# Side-chain changes in a nanobody designed against a clostridial sporulation protein

The target, a sporulation protein from Clostridia or possibly one domain of it, has the sequence: MREIVRDTALELELPAYVVYDMPHIELDGDRRILFERHHGILEYNDTRICIAARDTVVCIDGSGLRLCAMNATELSVAGEIESIVFEKRKSGG

The starting binder, a nanobody (VHH) of 116 residues, has the sequence: EVQLVESGGGQVETGGSLRLSCQASGSLSSFDLMAWFRQRPGKEREFVATIKISDDSTTYGSSVKGRFTISRDNAKSTVYLQMNSLKPEDTAVYYCYAVEYYRQSWGQGTQVTVSS

Structure prediction before any mutation:
């Protein structure tokens, strides 16, 4: 057989976000964020929420910010979102 | 491998008080943030209160502000939630939550039941 059907190769091709636990973020305008694959909340008040991810920290600034729902892997934030900034995680953590 | 163990839940009448405790297996000084969440029947987990370990700053959910107080005792490696003026809508499983070095941990939860 000169060609190989790669069924096992397809099983080995995983998306980067599965292999590396990368965050997935969905925005509904400037009013709501769904955040998947978070590593927890580093800061929380009504003007600022900072969410850890594998290689970055996502800091949300705005007003009336609140956590709507949260579980081990997903959370959602509602409010008036003014900026979203991606920062590097601190080394040694 | 941080373990969080909640205690202090129970049944109480409307207007009553309870104090929840969450004991961590390690020093609190290593945590970035500790918090309480709750899950009411048929609902997703919702935020209740948080304390930032570095400076003791606190934030509360709007439905509990003025009635609940989060605090800590570093010597006992324990975070508390003082719940006053309890209402039936406060009935939930209450979960302790902590983040250390970008790792989050949840406790197993303690049931609070507020009867009318």
């Amino acid at each position: 057989m000169r060609e190989i059907v790669r069924d096992t190769a397809l099983e080995l091709e995983l998306p980067a976000y599965v292999v590396y636990d990368m965050p997935h973020i969905e925005l509904d305008g400037d009013r709501r964020i769904l955040f998947e694959r978070h590593h927890g909340i580093l800061e929380y008040n009504d003007t600022r929420i900072c969410i850890a991810a594998r290689d970055t920290v996502v800091c949300i600034d705005g007003s009336g910010l609140r956590l709507c729902a949260m579980n081990a892997t997903e959370l959602s934030v509602a409010g008036e979102i003014e900026s979203i900034v991606f920062e590097k995680r601190k080394s040694g953590g | 491998e941080v373990q969080l163990v909640e205690s202090g839940g129970g049944q109480v009448e409307t207007g009553g008080s309870l104090r929840l405790s969450c004991q961590a297996s390690g020093s609190l000084s290593s945590f970035d943030l500790m918090a309480w969440f709750r899950q009411r029947p048929g609902k997703e987990r919702e935020f209740v209160a948080t304390i930032k370990i570095s400076d003791d700053s606190t934030t509360y959910g709007s439905s509990v502000k003025g009635r609940f107080t989060i605090s800590r005792d570093n010597a006992k490696s324990t975070v508390y939630l003082q719940m006053n003026s309890l209402k039936p809508e406060d009935t939930a499983v209450y979960y302790c939550y902590a983040v250390e070095y970008y790792r989050q941990s949840w406790g197993q939860g303690t049931q609070v039941t507020v009867s009318s």

The site centres on target residues His38 to Asp46, which run from a loop into a strand, and on a second stretch from Leu67 to Ala72. Target Ala52, Arg89 and Lys90 lie at its edge. The binder meets this surface with its three CDR loops and part of its framework. Numbering is sequential along each chain and follows no antibody scheme.

All structures and binding outcomes here are computed, not measured. Each mutant is made from, and compared with, the baseline, meaning the best design up to that point.

## CDR3 and the target's C-terminal loop

The first mutant is Tyr102→Met. In the starting binder, this CDR3 tyrosine rests against target Leu42, Ala52 and Arg89 and hydrogen-bonds to the backbone of Lys90. Predicted affinity is diminished versus the baseline. No reliable binding pose emerges, possibly because methionine offers neither a flat ring nor a hydroxyl.

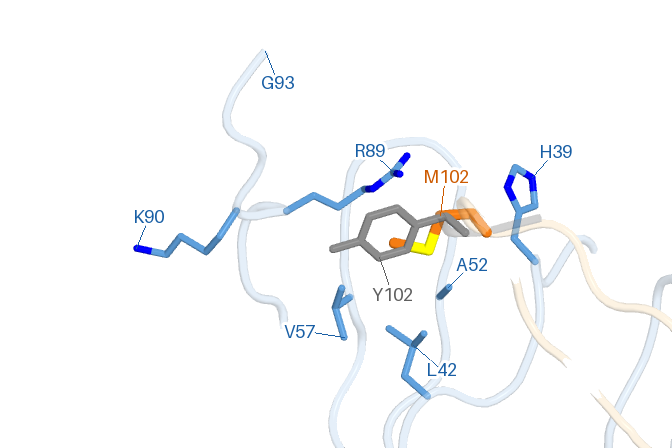
Tyr102→Met near target Leu42, Ala52, Arg89 and Lys90, with the old side chain in gray, the new one in orange and target residues in blue. The close-ups each come from a single predicted structure, whose polar contacts are dashed; the description keeps to bonds found in a majority of the models.

Tyr102→His replaces the same tyrosine, between target Leu42 and the Arg89–Lys90 segment, with a smaller ring. Once it is introduced, the modelled interaction weakens. The pose is again uncertain, and the result suggests that aromatic character alone is not enough here.

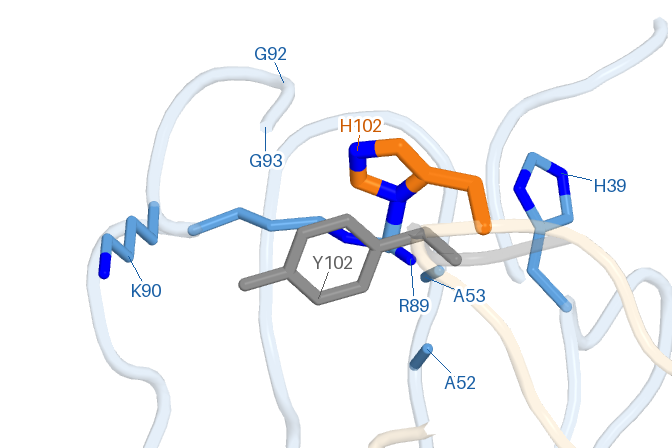
Tyr102→His near target Ala52, Arg89 and Lys90.

Tyr97→Phe + Tyr101→Lys alters two other CDR3 tyrosines. Tyr97 hydrogen-bonds to the backbone of target Ile41 and lies against Met70, while Tyr101 only grazes Arg89, Gly92 and Gly93. The computed reading is a probable large loss in affinity, with no dependable pose. Phenylalanine cannot make the hydroxyl's bond, and lysine brings positive charge toward target Arg89, so either change could be responsible.

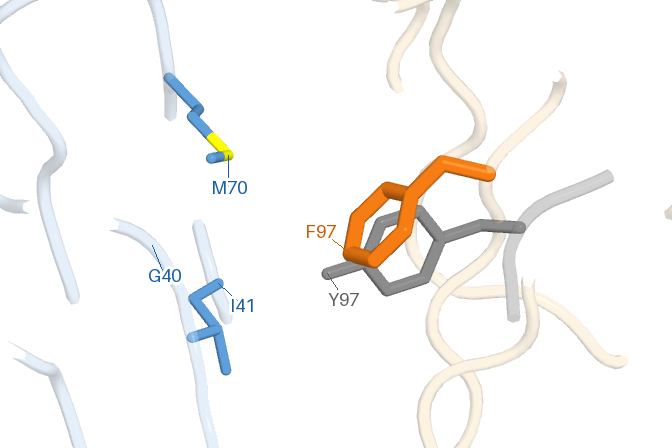
Tyr97→Phe beside target Gly40, Ile41 and Met70.

Tyr101→Ala trims away the ring that skims target Arg89, Gly92 and Gly93. Predicted affinity is improved over the baseline, and this mutant takes its place. Ala101 only brushes Arg89. Elsewhere, binder Lys52 gains a salt bridge to target Glu43, and binder Tyr102 loses contact with target Ala52. Removing a bulky, little-used ring may let the binder settle differently against the strand.

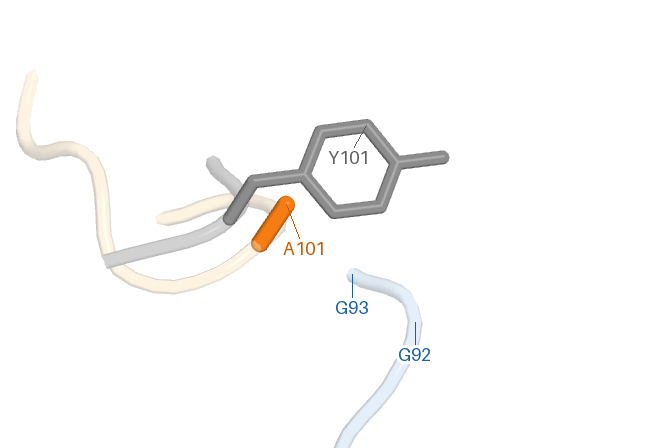
Tyr101→Ala near target Gly92 and Gly93.

## CDR2 and the Tyr44 strand

Thr59→Phe changes a CDR2 residue that hydrogen-bonds to the backbone of target Tyr44 and touches both Tyr44 and Asn45. With this change, the modelled interaction strengthens, and the baseline now carries Ala101 and Phe59. The ring gives up the hydrogen bond but covers target Tyr44, Asn45 and Asp46. That broader coverage appears to outweigh both the missing bond and the lost packing of binder Phe47 on target Leu67 and of binder Thr50 on target Tyr44.

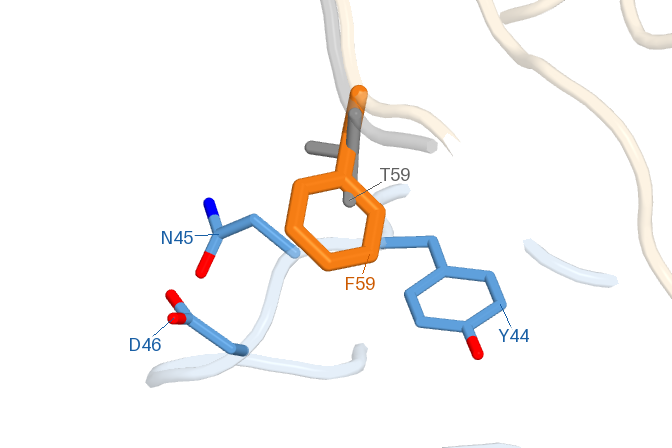
Thr59→Phe beside target Tyr44, Asn45 and Asp46.

Thr50→Tyr + Tyr97→Leu pairs a change in CDR2, where Thr50 now only just reaches target Tyr44, with removal of the tyrosine that engages target Ile41 and Met70. The prediction points to a large loss in affinity, and the binder cannot be placed reliably. Crowding at position 50 and the missing hydrogen bond at 97 are both plausible causes.

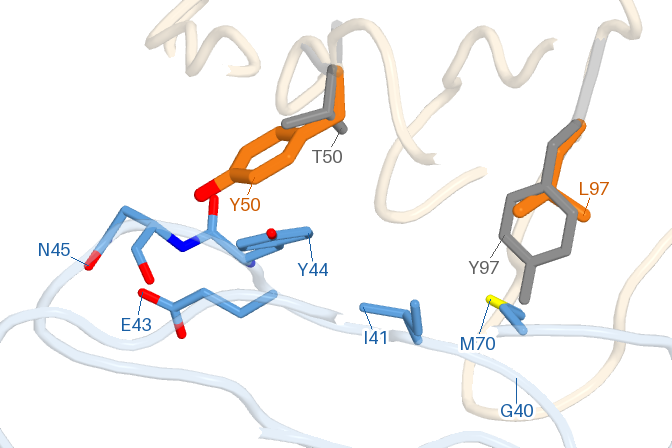
Thr50→Tyr + Tyr97→Leu, laid onto the baseline's pose, with target Ile41, Tyr44 and Met70.

## The CDR loops along Leu42 and its neighbours

Tyr102→His returns on the present baseline, where the tyrosine contacts target Leu42, Arg89 and Lys90 and bonds to the Lys90 backbone. Predicted affinity is sharply diminished. Histidine sits against target Leu42, Ala52 and Arg89 and hydrogen-bonds to Arg89, but the link to Lys90 is gone, and binder Gln104 leaves target His39. The shorter side chain probably cannot span the same gap, and its new bond does not appear to compensate.

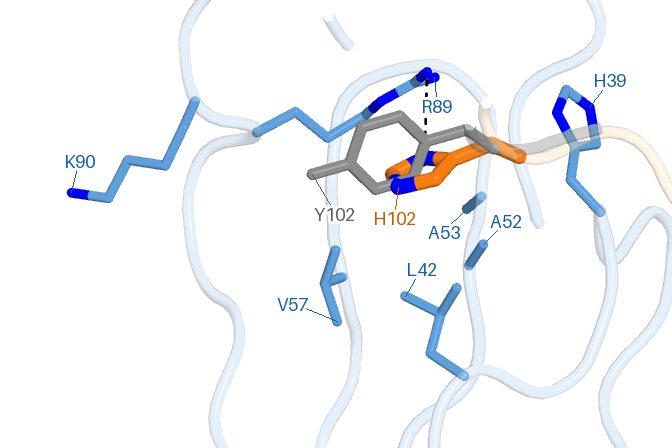
Tyr102→His among target Leu42, Ala52, Arg89 and Lys90.

Leu33→Gln + Gln104→Lys alters CDR1 and CDR3 together. Leu33 lies along target Ile41, Leu42 and Glu43, while Gln104 meets His39 and Gly40 and hydrogen-bonds to the Ala72 backbone. Once the pair is introduced, the modelled interaction weakens greatly, and no trustworthy pose remains. A polar group on a largely nonpolar patch may be costly, as may a charge in place of the amide, but the effects cannot be separated.

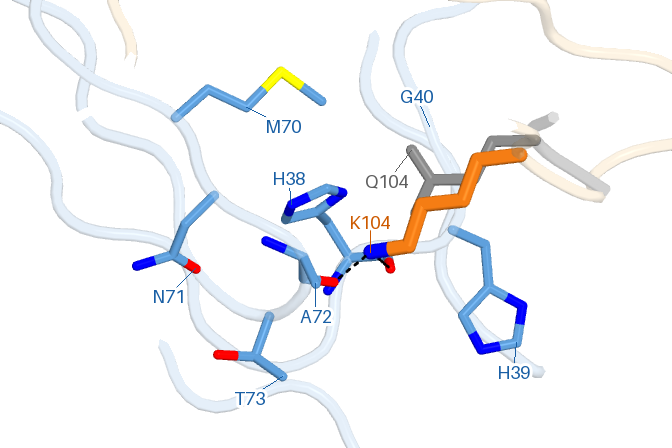
Gln104→Lys near target His39, Gly40 and Ala72.

Tyr102→Arg puts a long, charged side chain in place of the ring that bridges target Leu42, Arg89 and Lys90. The computed reading is a probable loss in affinity. Arg102 touches target Ala52 and Arg89 but gives up Leu42 and the bond to Lys90. Its positive charge also lies close to that of Arg89, which likely adds repulsion.

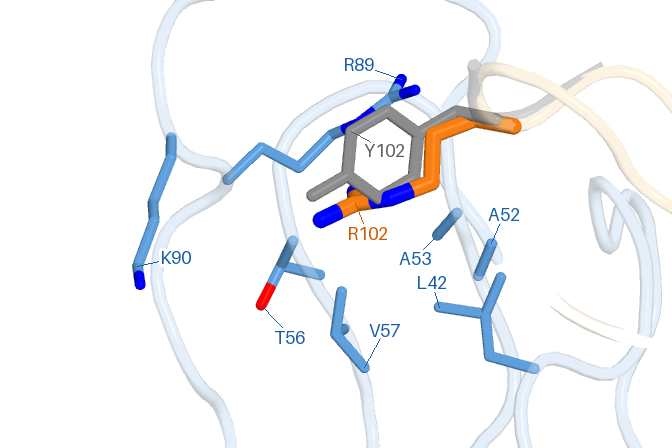
Tyr102→Arg near target Leu42, Ala52, Arg89 and Lys90.

Phe59→Gln + Ala101→Asp replaces the ring covering target Tyr44 to Asp46 and the alanine at the fringe of Arg89. Predicted affinity falls far below the baseline. Gln59 keeps only target Asn45, Asp101 merely grazes Gly92, and binder Asp32 and Leu33 both lose target Leu42. Contacts form from binder Arg45, Phe47 and Thr50 to target Met70, Leu67 and Tyr44, respectively. Thinner coverage of the strand is a plausible cause, though the aspartate may share responsibility.

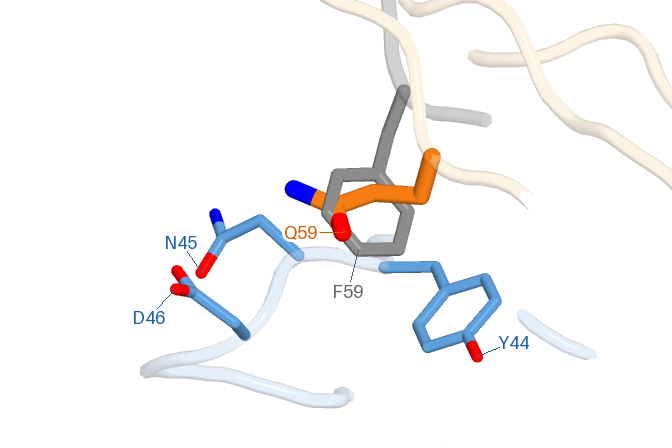
Phe59→Gln beside target Tyr44, Asn45 and Asp46.

Thr50→Ile enlarges a CDR2 residue that has only marginal contact with target Tyr44. With it in place, the modelled interaction weakens greatly. Isoleucine is no better engaged with Tyr44, while binder Tyr102 gains target Val57 and binder Asp32 loses target Leu42. These small shifts do not explain so large a drop.

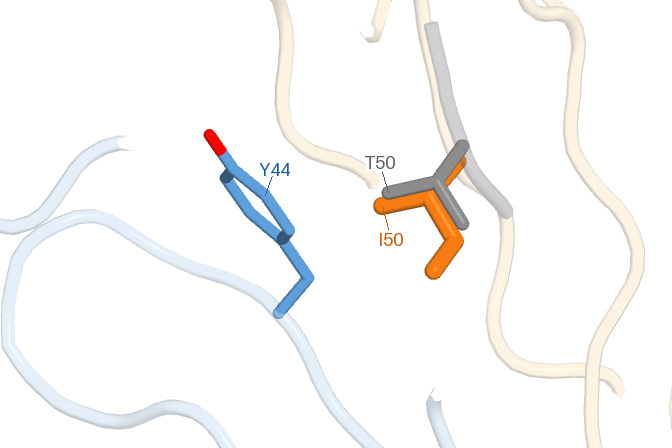
Thr50→Ile beside target Tyr44.

Val99→Lys + Tyr102→Phe changes a CDR3 valine that rests on target Gly40 and strips the hydroxyl from the tyrosine bonded to the target's Lys90 backbone. The prediction indicates a large loss in affinity, without a credible pose. The missing hydroxyl could account for this, but so could a charge placed next to target Ile41 and Leu42.

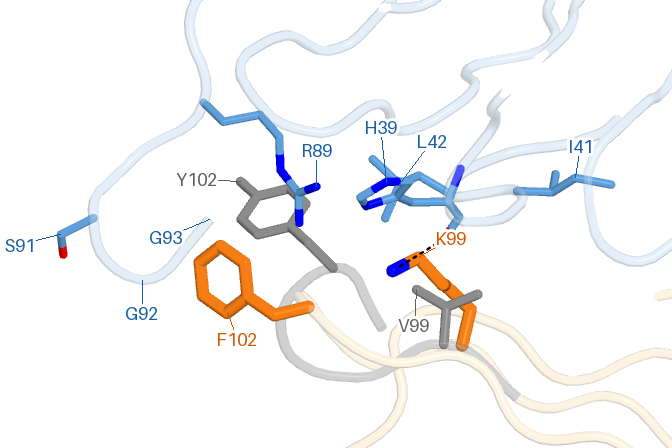
Val99→Lys + Tyr102→Phe near target His39, Ile41, Leu42 and Arg89.

Tyr102→Gly removes the whole side chain that contacts target Leu42, Arg89 and Lys90. Predicted affinity is greatly diminished versus the baseline, and the pose is unresolved. Glycine supplies neither the packing nor the hydroxyl, and it may also loosen CDR3.

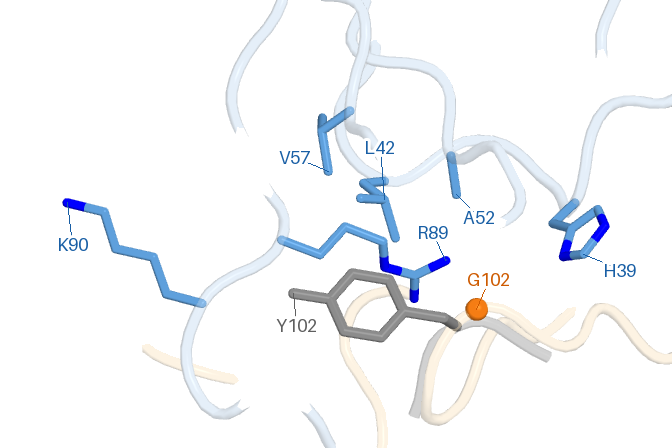
Tyr102→Gly with target Leu42, Val57, Arg89 and Lys90.

Leu33→Tyr + Tyr102→Asp replaces the leucine along target Ile41 to Glu43 and the tyrosine that reaches from Leu42 to Lys90. Once both are introduced, the modelled interaction weakens greatly, with no convincing placement of the binder. Aspartate complements the charge of target Arg89 but is probably too short and polar to stand in for the ring. The part played by Tyr33 is unknown.

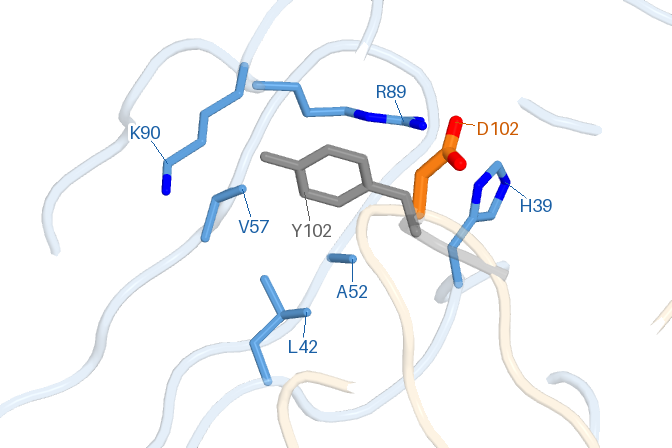
Tyr102→Asp, laid onto the baseline's pose, near target Leu42, Arg89 and Lys90.

## CDR3 and the His39–Ile41 loop

Tyr97→Leu, this time alone, replaces the residue that bonds to the backbone of target Ile41 and leans on Met70. The computed reading is a probable large loss in affinity. Leu97 finds no lasting contact, and the binder shifts on the target. Binder Asp32 loses target Leu42, and both binder Leu33 and the Lys52 salt bridge lose target Glu43. The tyrosine therefore seems to hold the wider interface in register.

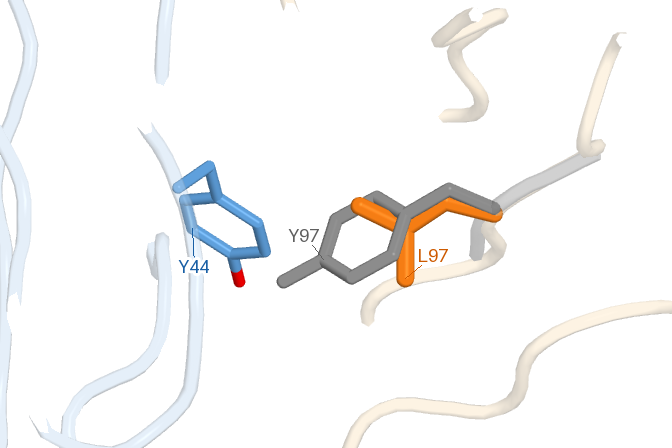
Tyr97→Leu, with the previous binder laid onto the mutant's pose and target Tyr44 drawn.

Thr50→Leu + Tyr97→Trp enlarges both the threonine at the edge of target Tyr44 and the tyrosine that meets Ile41 and Met70. Predicted affinity is far lower than the baseline's, and no pose is well supported. Tryptophan can donate a hydrogen bond, though with a different geometry from tyrosine. Both positions have already proved sensitive to single changes in the predictions, so either could be at fault.

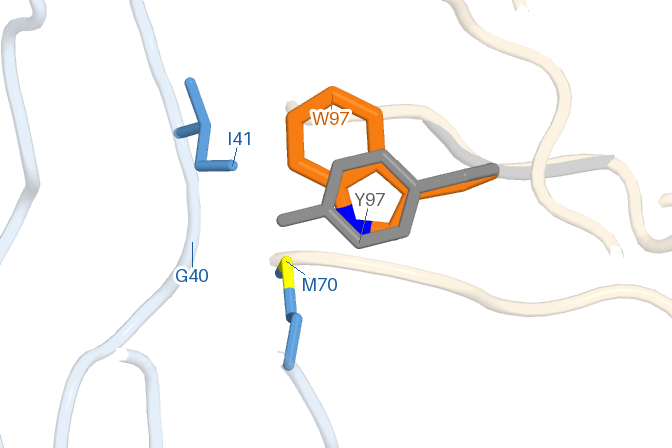
Tyr97→Trp, laid onto the baseline's pose, beside target Gly40, Ile41 and Met70.

Val99→Met + Glu100→Arg changes adjacent CDR3 residues. Val99 touches only target Gly40, and Glu100 has no persistent partner. With this pair, the modelled interaction strengthens, and both changes join Ala101 and Phe59 in the baseline. Met99 extends across target Gly40, Ile41 and Leu42, while Arg100 remains unengaged. Binder Tyr102 trades its packing on target Lys90 for Val57 but keeps the backbone bond. Wider nonpolar contact from methionine is a reasonable explanation, although the charge reversal may also contribute.

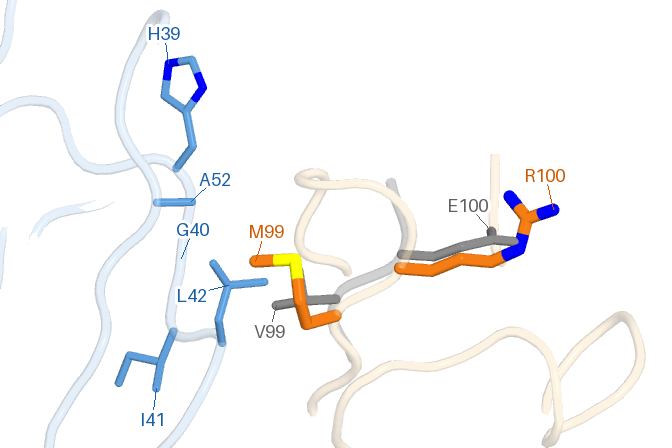
Val99→Met + Glu100→Arg near target Gly40, Ile41 and Leu42.

Tyr97→Leu is repeated on this baseline, where the tyrosine still engages the target's Ile41 backbone and Met70. The prediction is a large loss in affinity, here without a reliable pose. The added packing from Met99 apparently cannot replace what the tyrosine provides.

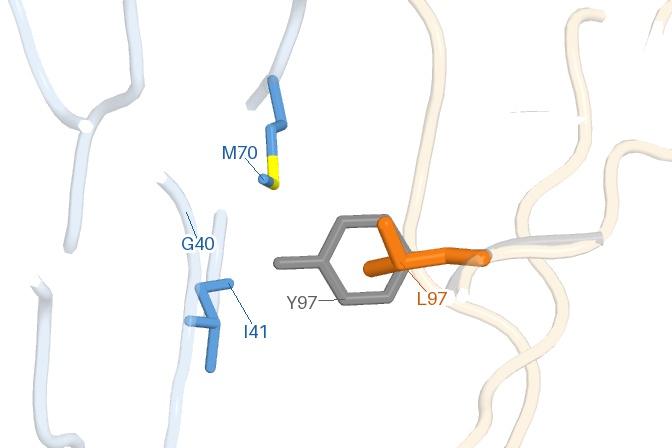
Tyr97→Leu, laid onto the baseline's pose, beside target Gly40, Ile41 and Met70.

Arg103→Leu replaces a CDR3 arginine that only brushes target His39. Predicted affinity is about the same as that of the baseline, which stays in place. Leu103 makes no sustained contact, binder Tyr102 loses target Val57, and binder Gln104 loses its bond to target Ala72. The side chain at 103 seems to contribute little directly.

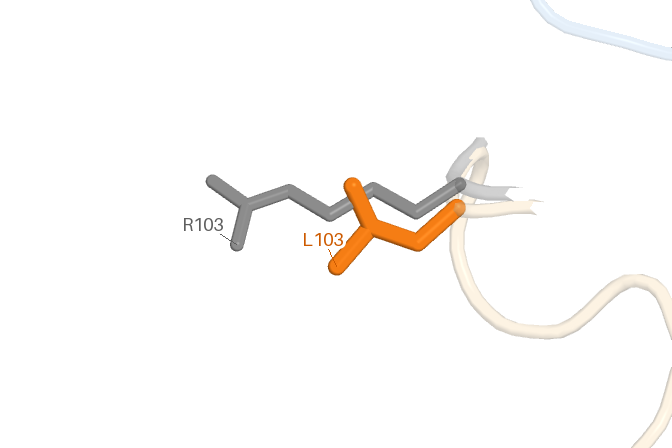
Arg103→Leu, with no target residue close enough to be drawn.

## The complete interface

The best design carries Thr59→Phe + Val99→Met + Glu100→Arg + Tyr101→Ala. It is predicted to bind far better than the starting nanobody, although confidence in its modelled interface is only moderate.

Its sequence is: EVQLVESGGGQVETGGSLRLSCQASGSLSSFDLMAWFRQRPGKEREFVATIKISDDSTFYGSSVKGRFTISRDNAKSTVYLQMNSLKPEDTAVYYCYAMRAYRQSWGQGTQVTVSS

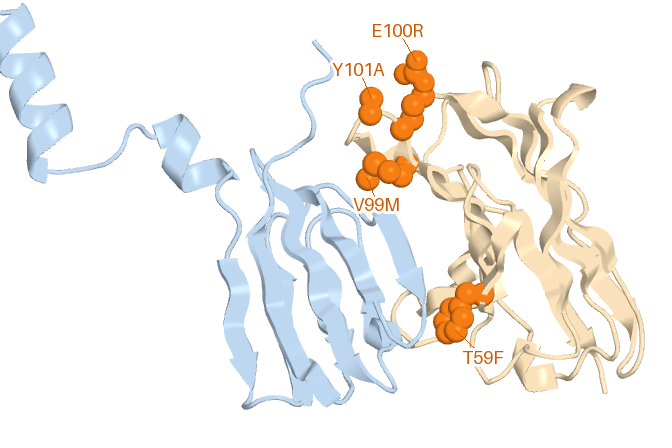
The whole final complex, with the target in pale blue, the binder in pale orange and the side chains that differ from the start as orange spheres.

The predictions favor a binder anchored by two CDR3 tyrosines, each combining ring packing with a hydrogen bond to the target's backbone. Tyr97 serves target Ile41 and Met70, and Tyr102 serves Leu42, Val57, Arg89 and Lys90. Every mutant that replaces either one is predicted to bind less well, though several also carry a second change.

Around these anchors, the predictions favor broad nonpolar coverage: an aromatic ring at binder position 59 over target Tyr44 to Asp46, and methionine at 99 over Gly40 to Leu42, the latter tested only together with Arg100. A small residue suits position 101, and its introduction comes with a salt bridge from binder Lys52 to target Glu43. Binder Leu33 and Gln104 are reasonable to keep, although neither is changed alone. Framework residues Phe37, Arg45 and Trp106 meet target Met70, and Phe47 meets Tyr44, but none of them is varied.

The predictions argue against a larger side chain at binder position 50, a positive charge at 102 beside target Arg89, and trading either anchor tyrosine for a purely nonpolar residue. Position 103 tolerates leucine, with no expected gain in affinity.